Student: The target is a YlbF family regulator from Halarsenatibacteraceae.

Target sequence: MALIEKAEALADEIVESSEFKEMKRAEKNITEDDEAKELMEEFQSAQQRVQMAQMNGQSLGQDQQKEIQNLQAKMQSNPKISDFIEAQQNFSKVMETVNQTISEAIENSEAGSIITE

Starting nanobody: QVQLQESGGGLVQPGGSLTLSCAASGYTNIISSMGWFRQAPGKENEGVAAIRTSDGSTTYADSVKGRFTISRDNAKDTVYLRMNSLKPEDTAIYYCASTIELPWLGVSLIYWGQGTQVTVSS

Tutor: Every structure and outcome here is a prediction, with no binding measurement behind it.

Student: Numbering sequentially along each chain, the first variant has tyrosine in place of the binder's Gly106, in CDR3. What does the glycine touch, and what happens?

Tutor: The starting design has no dependable placement on the target, so its contacts are unknown. The variant ranks lower and is not reliably placed either. A large ring may be awkward at this point in the loop.

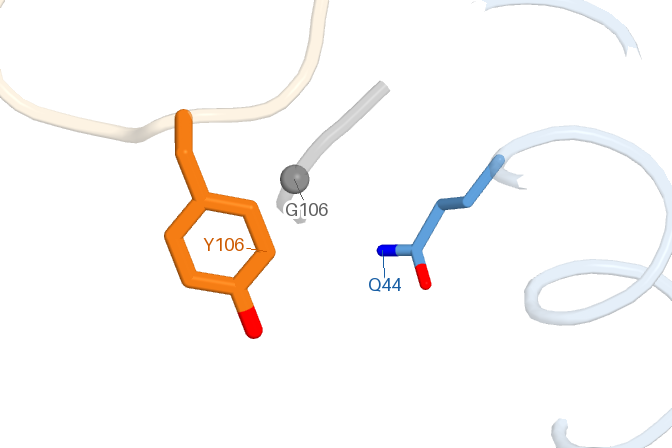
Tyrosine in place of Gly106 is shown with target Gln44, with the old residue gray, the new one orange and the target's blue. Each close-up shows one of several predicted models, with close polar atoms joined by dashes; the description keeps to bonds found in a majority of the models.

Student: What about alanine in place of Leu102, also in CDR3?

Tutor: Computed binding goes down, so the starting design remains the incumbent, our best so far. Alanine removes most of a hydrophobic side chain, but without a settled pose I can't name a lost contact.

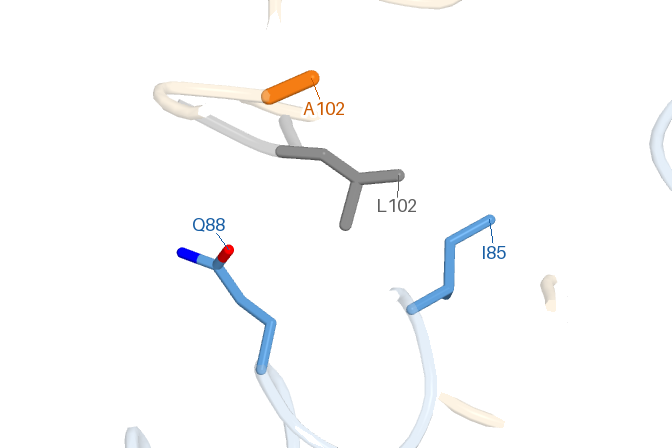
Alanine in place of Leu102 is shown with target Ile85 and Gln88.

Student: And isoleucine in place of Leu102, which keeps the size?

Tutor: That ranks lower too, with the pose still uncertain. Isoleucine branches closer to the backbone, so shape may matter here as well as hydrophobic bulk.

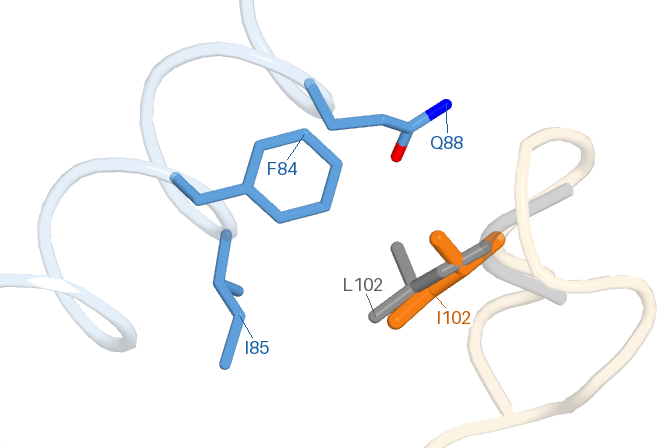
Isoleucine in place of Leu102 appears with target Phe84, Ile85 and Gln88.

Student: How does phenylalanine in place of Tyr111, further along CDR3, fare?

Tutor: Predicted affinity is about the same, and the incumbent stays. No contacts can be trusted, though the result suggests that the tyrosine's hydroxyl adds little in this background.

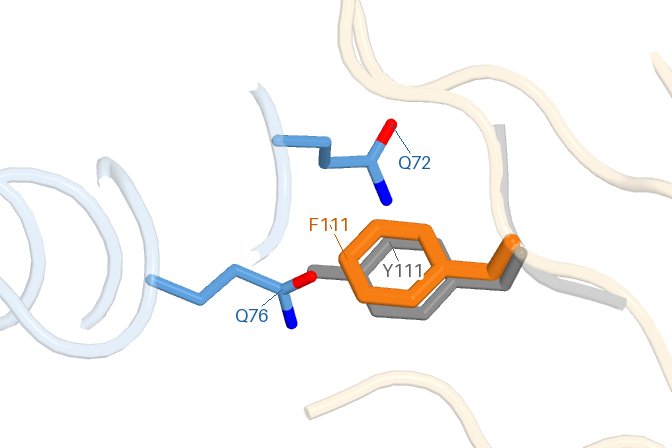
Phenylalanine in place of Tyr111 appears with target Gln72 and Gln76.

Student: Suppose the binder has glutamate in place of Leu102.

Tutor: It is less likely to bind, by the model, and its placement stays doubtful. A negative charge may be a poor substitute for leucine's nonpolar surface.

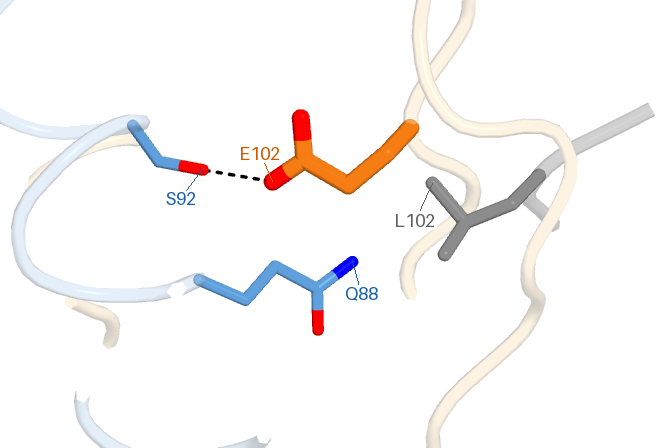
Glutamate in place of Leu102 is shown with target Gln88 and Ser92, the old binder overlaid on the new pose.

Student: What does isoleucine in place of the binder's Tyr111 do?

Tutor: Predicted affinity falls. There is no reliable interface to inspect, but since phenylalanine is tolerated, the flat aromatic ring may be what is missed.

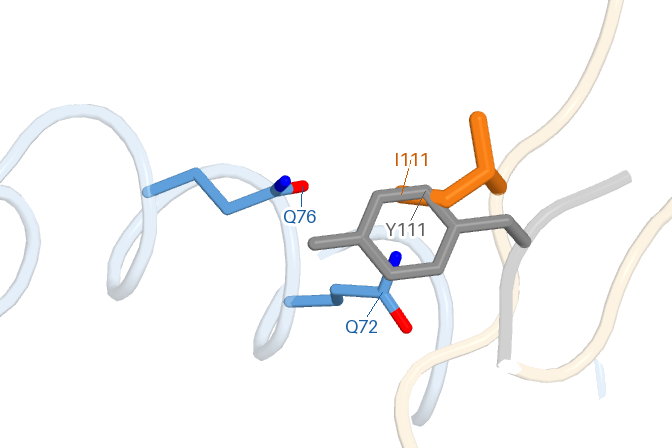
Isoleucine in place of Tyr111 is drawn with target Gln72 and Gln76.

Student: And valine in place of the binder's Leu102?

Tutor: It ranks below the incumbent, again without a clear pose. Alanine, isoleucine, glutamate and valine all lose to leucine, which suggests a preference for its particular reach and branching.

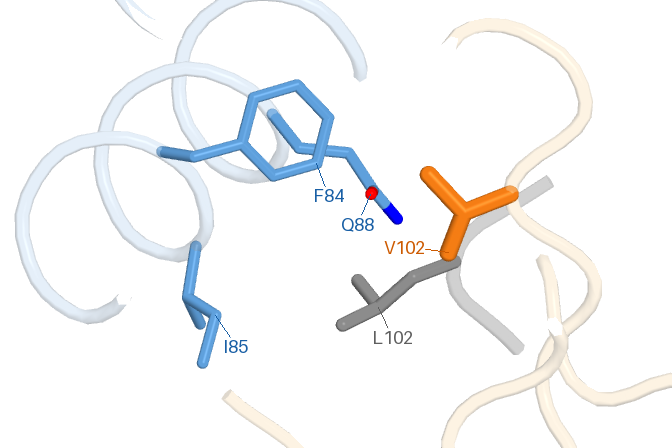
Valine in place of Leu102 is drawn with target Phe84, Ile85 and Gln88.

Student: What about phenylalanine in place of the binder's Gly106?

Tutor: This mutation is predicted to diminish binding, and the docking remains unresolved. Both aromatic residues lose here, so tyrosine's hydroxyl is unlikely to be the whole problem.

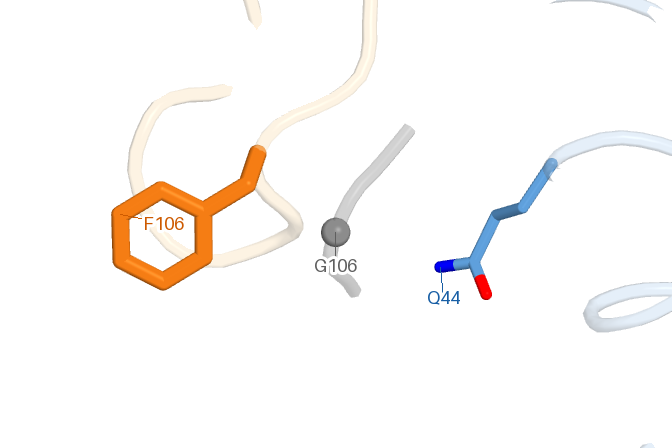
Phenylalanine in place of Gly106 appears with target Gln44.

Student: How about leucine in place of the binder's Tyr111?

Tutor: Computed binding goes down. I have no dependable contacts to explain it, but as with isoleucine, being hydrophobic seems insufficient to replace the ring.

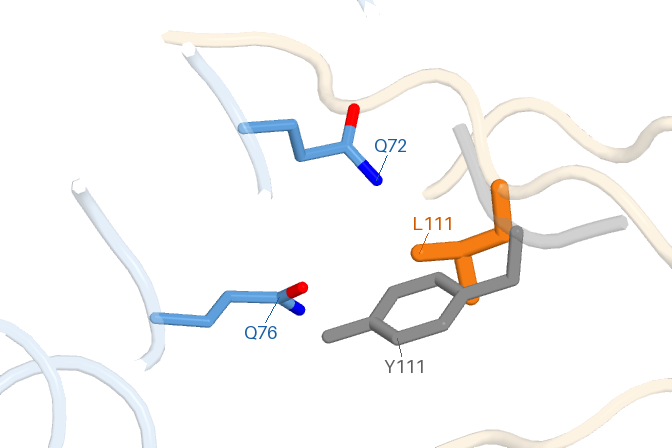
Leucine in place of Tyr111 is shown with target Gln72 and Gln76.

Student: And arginine in place of that same Tyr111?

Tutor: The variant ranks lower, with no settled placement. Arginine offers length and hydrogen bond donors, but it too lacks an aromatic ring. The starting design is still the incumbent.

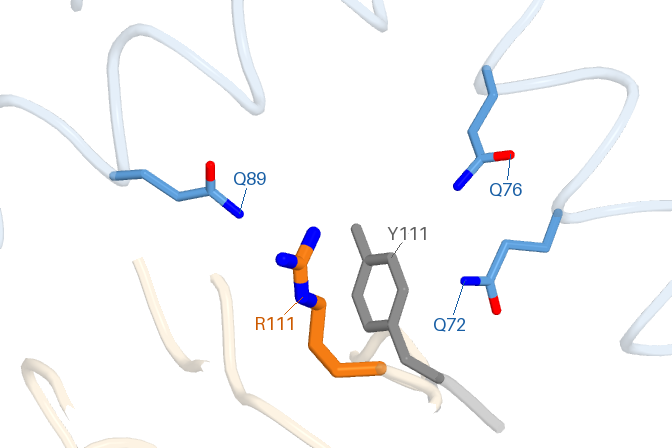
Arginine in place of Tyr111 is shown with target Gln72, Gln76 and Gln89.

Student: Over in CDR1, what happens with asparagine in place of the binder's Ile30?

Tutor: The ranking hardly moves, and the mutation is not kept. The pose is still uncertain, so I can only infer that this design depends little on a hydrophobic side chain there.

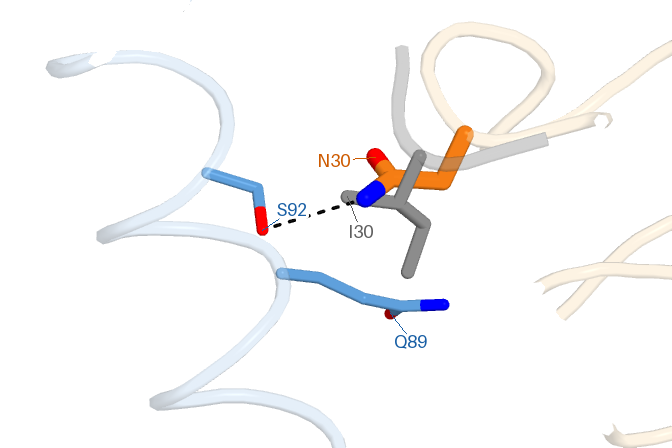
Asparagine in place of binder Ile30 appears with target Gln89 and Ser92.

Student: Next door in CDR1, what about tyrosine in place of Asn29?

Tutor: The asparagine's partners are unknown, like the rest. This variant ranks higher and becomes the incumbent. It also has a credible pose, in which Tyr29 rests against the target's Ile85 and Gln89. The broad ring probably gives CDR1 a surface to lay against that helix, which the short asparagine could not supply.

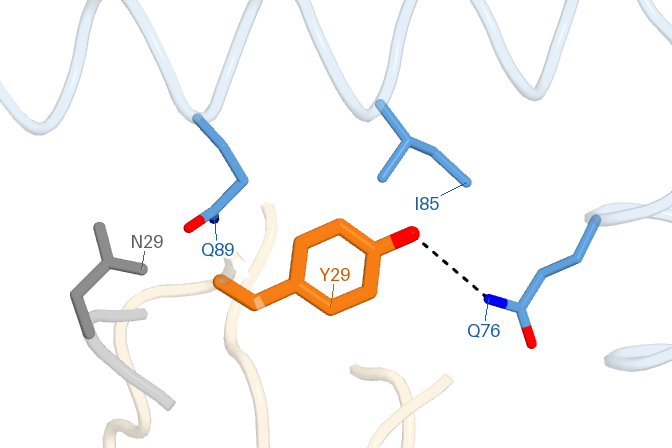
Tyrosine in place of Asn29 is shown with target Gln76, Ile85 and Gln89, the old binder overlaid on the new pose.

Student: With Tyr29 carried forward, take arginine in place of the binder's Tyr111 again. What does that tyrosine touch now?

Tutor: It forms a hydrogen bond with the target's Gln76. With arginine, predicted affinity falls sharply, and the binder can no longer be placed with confidence. Losing that bond may contribute, but phenylalanine's earlier tolerance points to the ring as well.

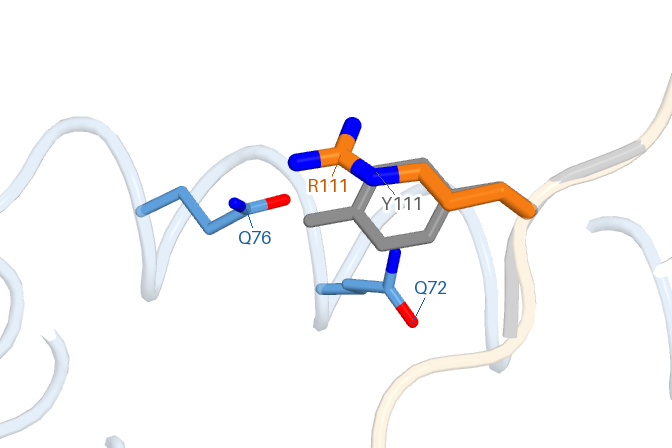
Arginine in place of Tyr111 is shown with target Gln72 and Gln76, the variant overlaid on the earlier design's pose.

Student: What about leucine in place of Ser108, in CDR3?

Tutor: Ser108 has a backbone hydrogen bond with the target's Gln47. The variant is far less likely to bind, by the model, and loses its defined pose. Leucine has the same backbone groups, so the likely trouble is a bigger side chain crowding the site or bending the loop away.

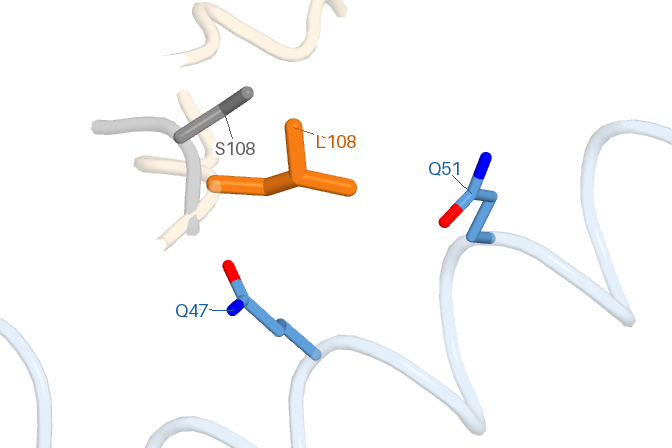
Leucine in place of Ser108 is drawn with target Gln47 and Gln51.

Student: And lysine in place of the binder's Gly106?

Tutor: In the incumbent, the glycine just grazes the target's Gln47. Computed binding goes up, and Lys106 joins Tyr29 in a new incumbent. The lysine itself only brushes target Gln44 and Gln47, which hardly explains the gain.

The larger changes are in CDR1. The binder's Tyr27 now lies against target Ile85, Glu86 and Gln89, while its Tyr29 leaves Ile85. The binder's Ile30 gives up its backbone hydrogen bond with target Gln89 and its contact with Ser92. The benefit may come from this reseating. A flexible lysine may also fit where rigid rings do not, although those variants lack Tyr29, so the comparison is imperfect.

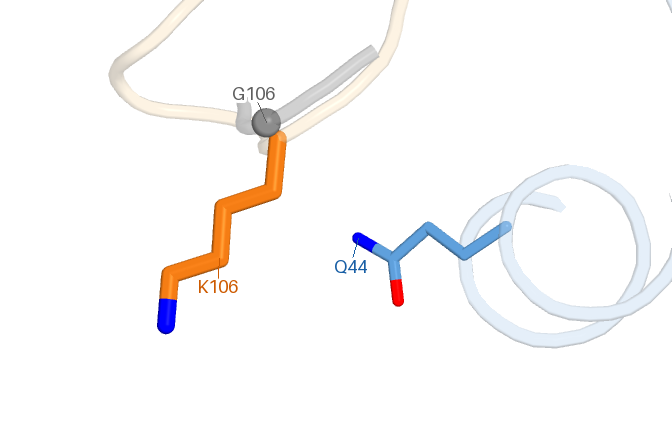
Lysine in place of Gly106 is drawn with target Gln44.

Student: What does phenylalanine in place of the neighbouring Val107 do?

Tutor: That valine sits against the target's Phe43 and Gln44. The variant ranks far lower, with no trustworthy pose, so valine stays. An aromatic partner for Phe43 is chemically plausible, but the space probably suits a compact side chain and cannot take a ring.

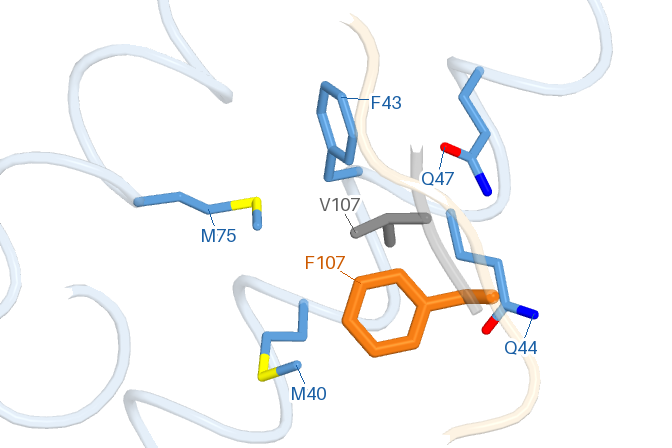
Phenylalanine in place of Val107 appears with target Met40, Phe43, Gln44, Gln47 and Met75.

Student: And arginine in place of Trp104, in CDR3?

Tutor: The tryptophan lies against the target's Phe20, Met23, Lys24, Glu27 and Phe84. The mutation is predicted to boost binding greatly, and it is kept. Arg104 retains contact with Met23, Glu27 and Phe84 and forms a salt bridge with Glu27. Its long hydrocarbon stem seems to do part of the ring's job while its tip pairs with the acid.

There are apparent costs: packing against target Phe20 and Lys24 goes, the arginine sits near Lys24's positive charge, and the binder's Val107 no longer presses on target Gln44. The salt bridge plausibly outweighs them.

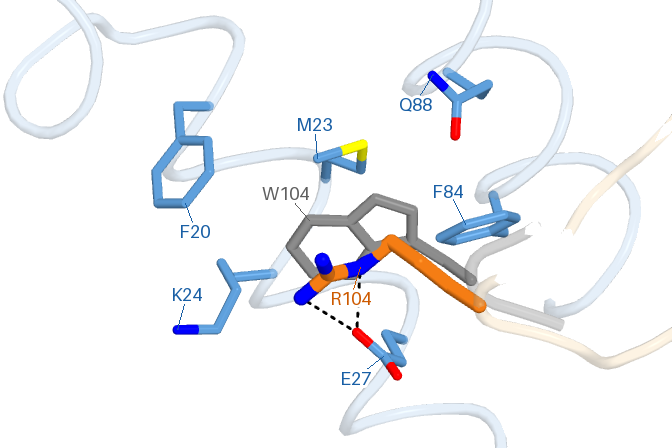
Arginine in place of Trp104 appears with target Phe20, Met23, Lys24, Glu27, Phe84 and Gln88.

Student: Which design is best overall?

Tutor: The one with tyrosine in place of Asn29, arginine in place of Trp104 and lysine in place of Gly106. It ranks far higher than the start, although its interface is predicted with only moderate confidence.

Final sequence: QVQLQESGGGLVQPGGSLTLSCAASGYTYIISSMGWFRQAPGKENEGVAAIRTSDGSTTYADSVKGRFTISRDNAKDTVYLRMNSLKPEDTAIYYCASTIELPRLKVSLIYWGQGTQVTVSS

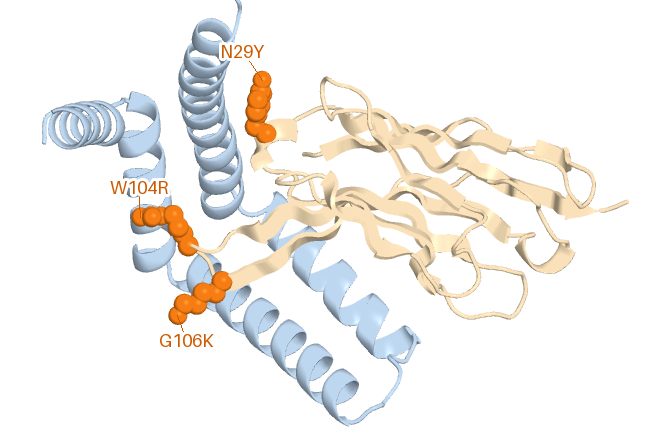
The whole final complex is shown with the target pale blue, the binder pale orange and the side chains that differ from the start as orange spheres.

Student: So what does this target want from a binder?

Tutor: The predictions favor covering its mostly helical, glutamine-rich surface with CDR1 and CDR3. In CDR1, they favor tyrosine at position 29, which ends up along target Gln89, Ser92, Lys93 and Glu96. The binder's Tyr27 packs nearby, and its Thr28 and Tyr29 make backbone hydrogen bonds with target Gln89.

In CDR3, they favor a long, positive arginine at 104 facing target Glu27, leucine at 102 against target Ile85 and Gln88, and a compact valine at 107 on target Phe43. They also favor a small serine at 108 by target Gln47, an aromatic ring at 111 by target Gln76, and lysine at 106, perhaps indirectly. The binder's Leu105 and Leu109 add hydrophobic packing, and its Leu105 and Ile110 make backbone hydrogen bonds with target Gln44 and Gln72 respectively, though no variant tests those positions.

The predictions argue against shortening, rebranching or charging Leu102, removing the ring at 111, adding bulk at 107 or 108, and, at least in the starting background, putting an aromatic residue at 106.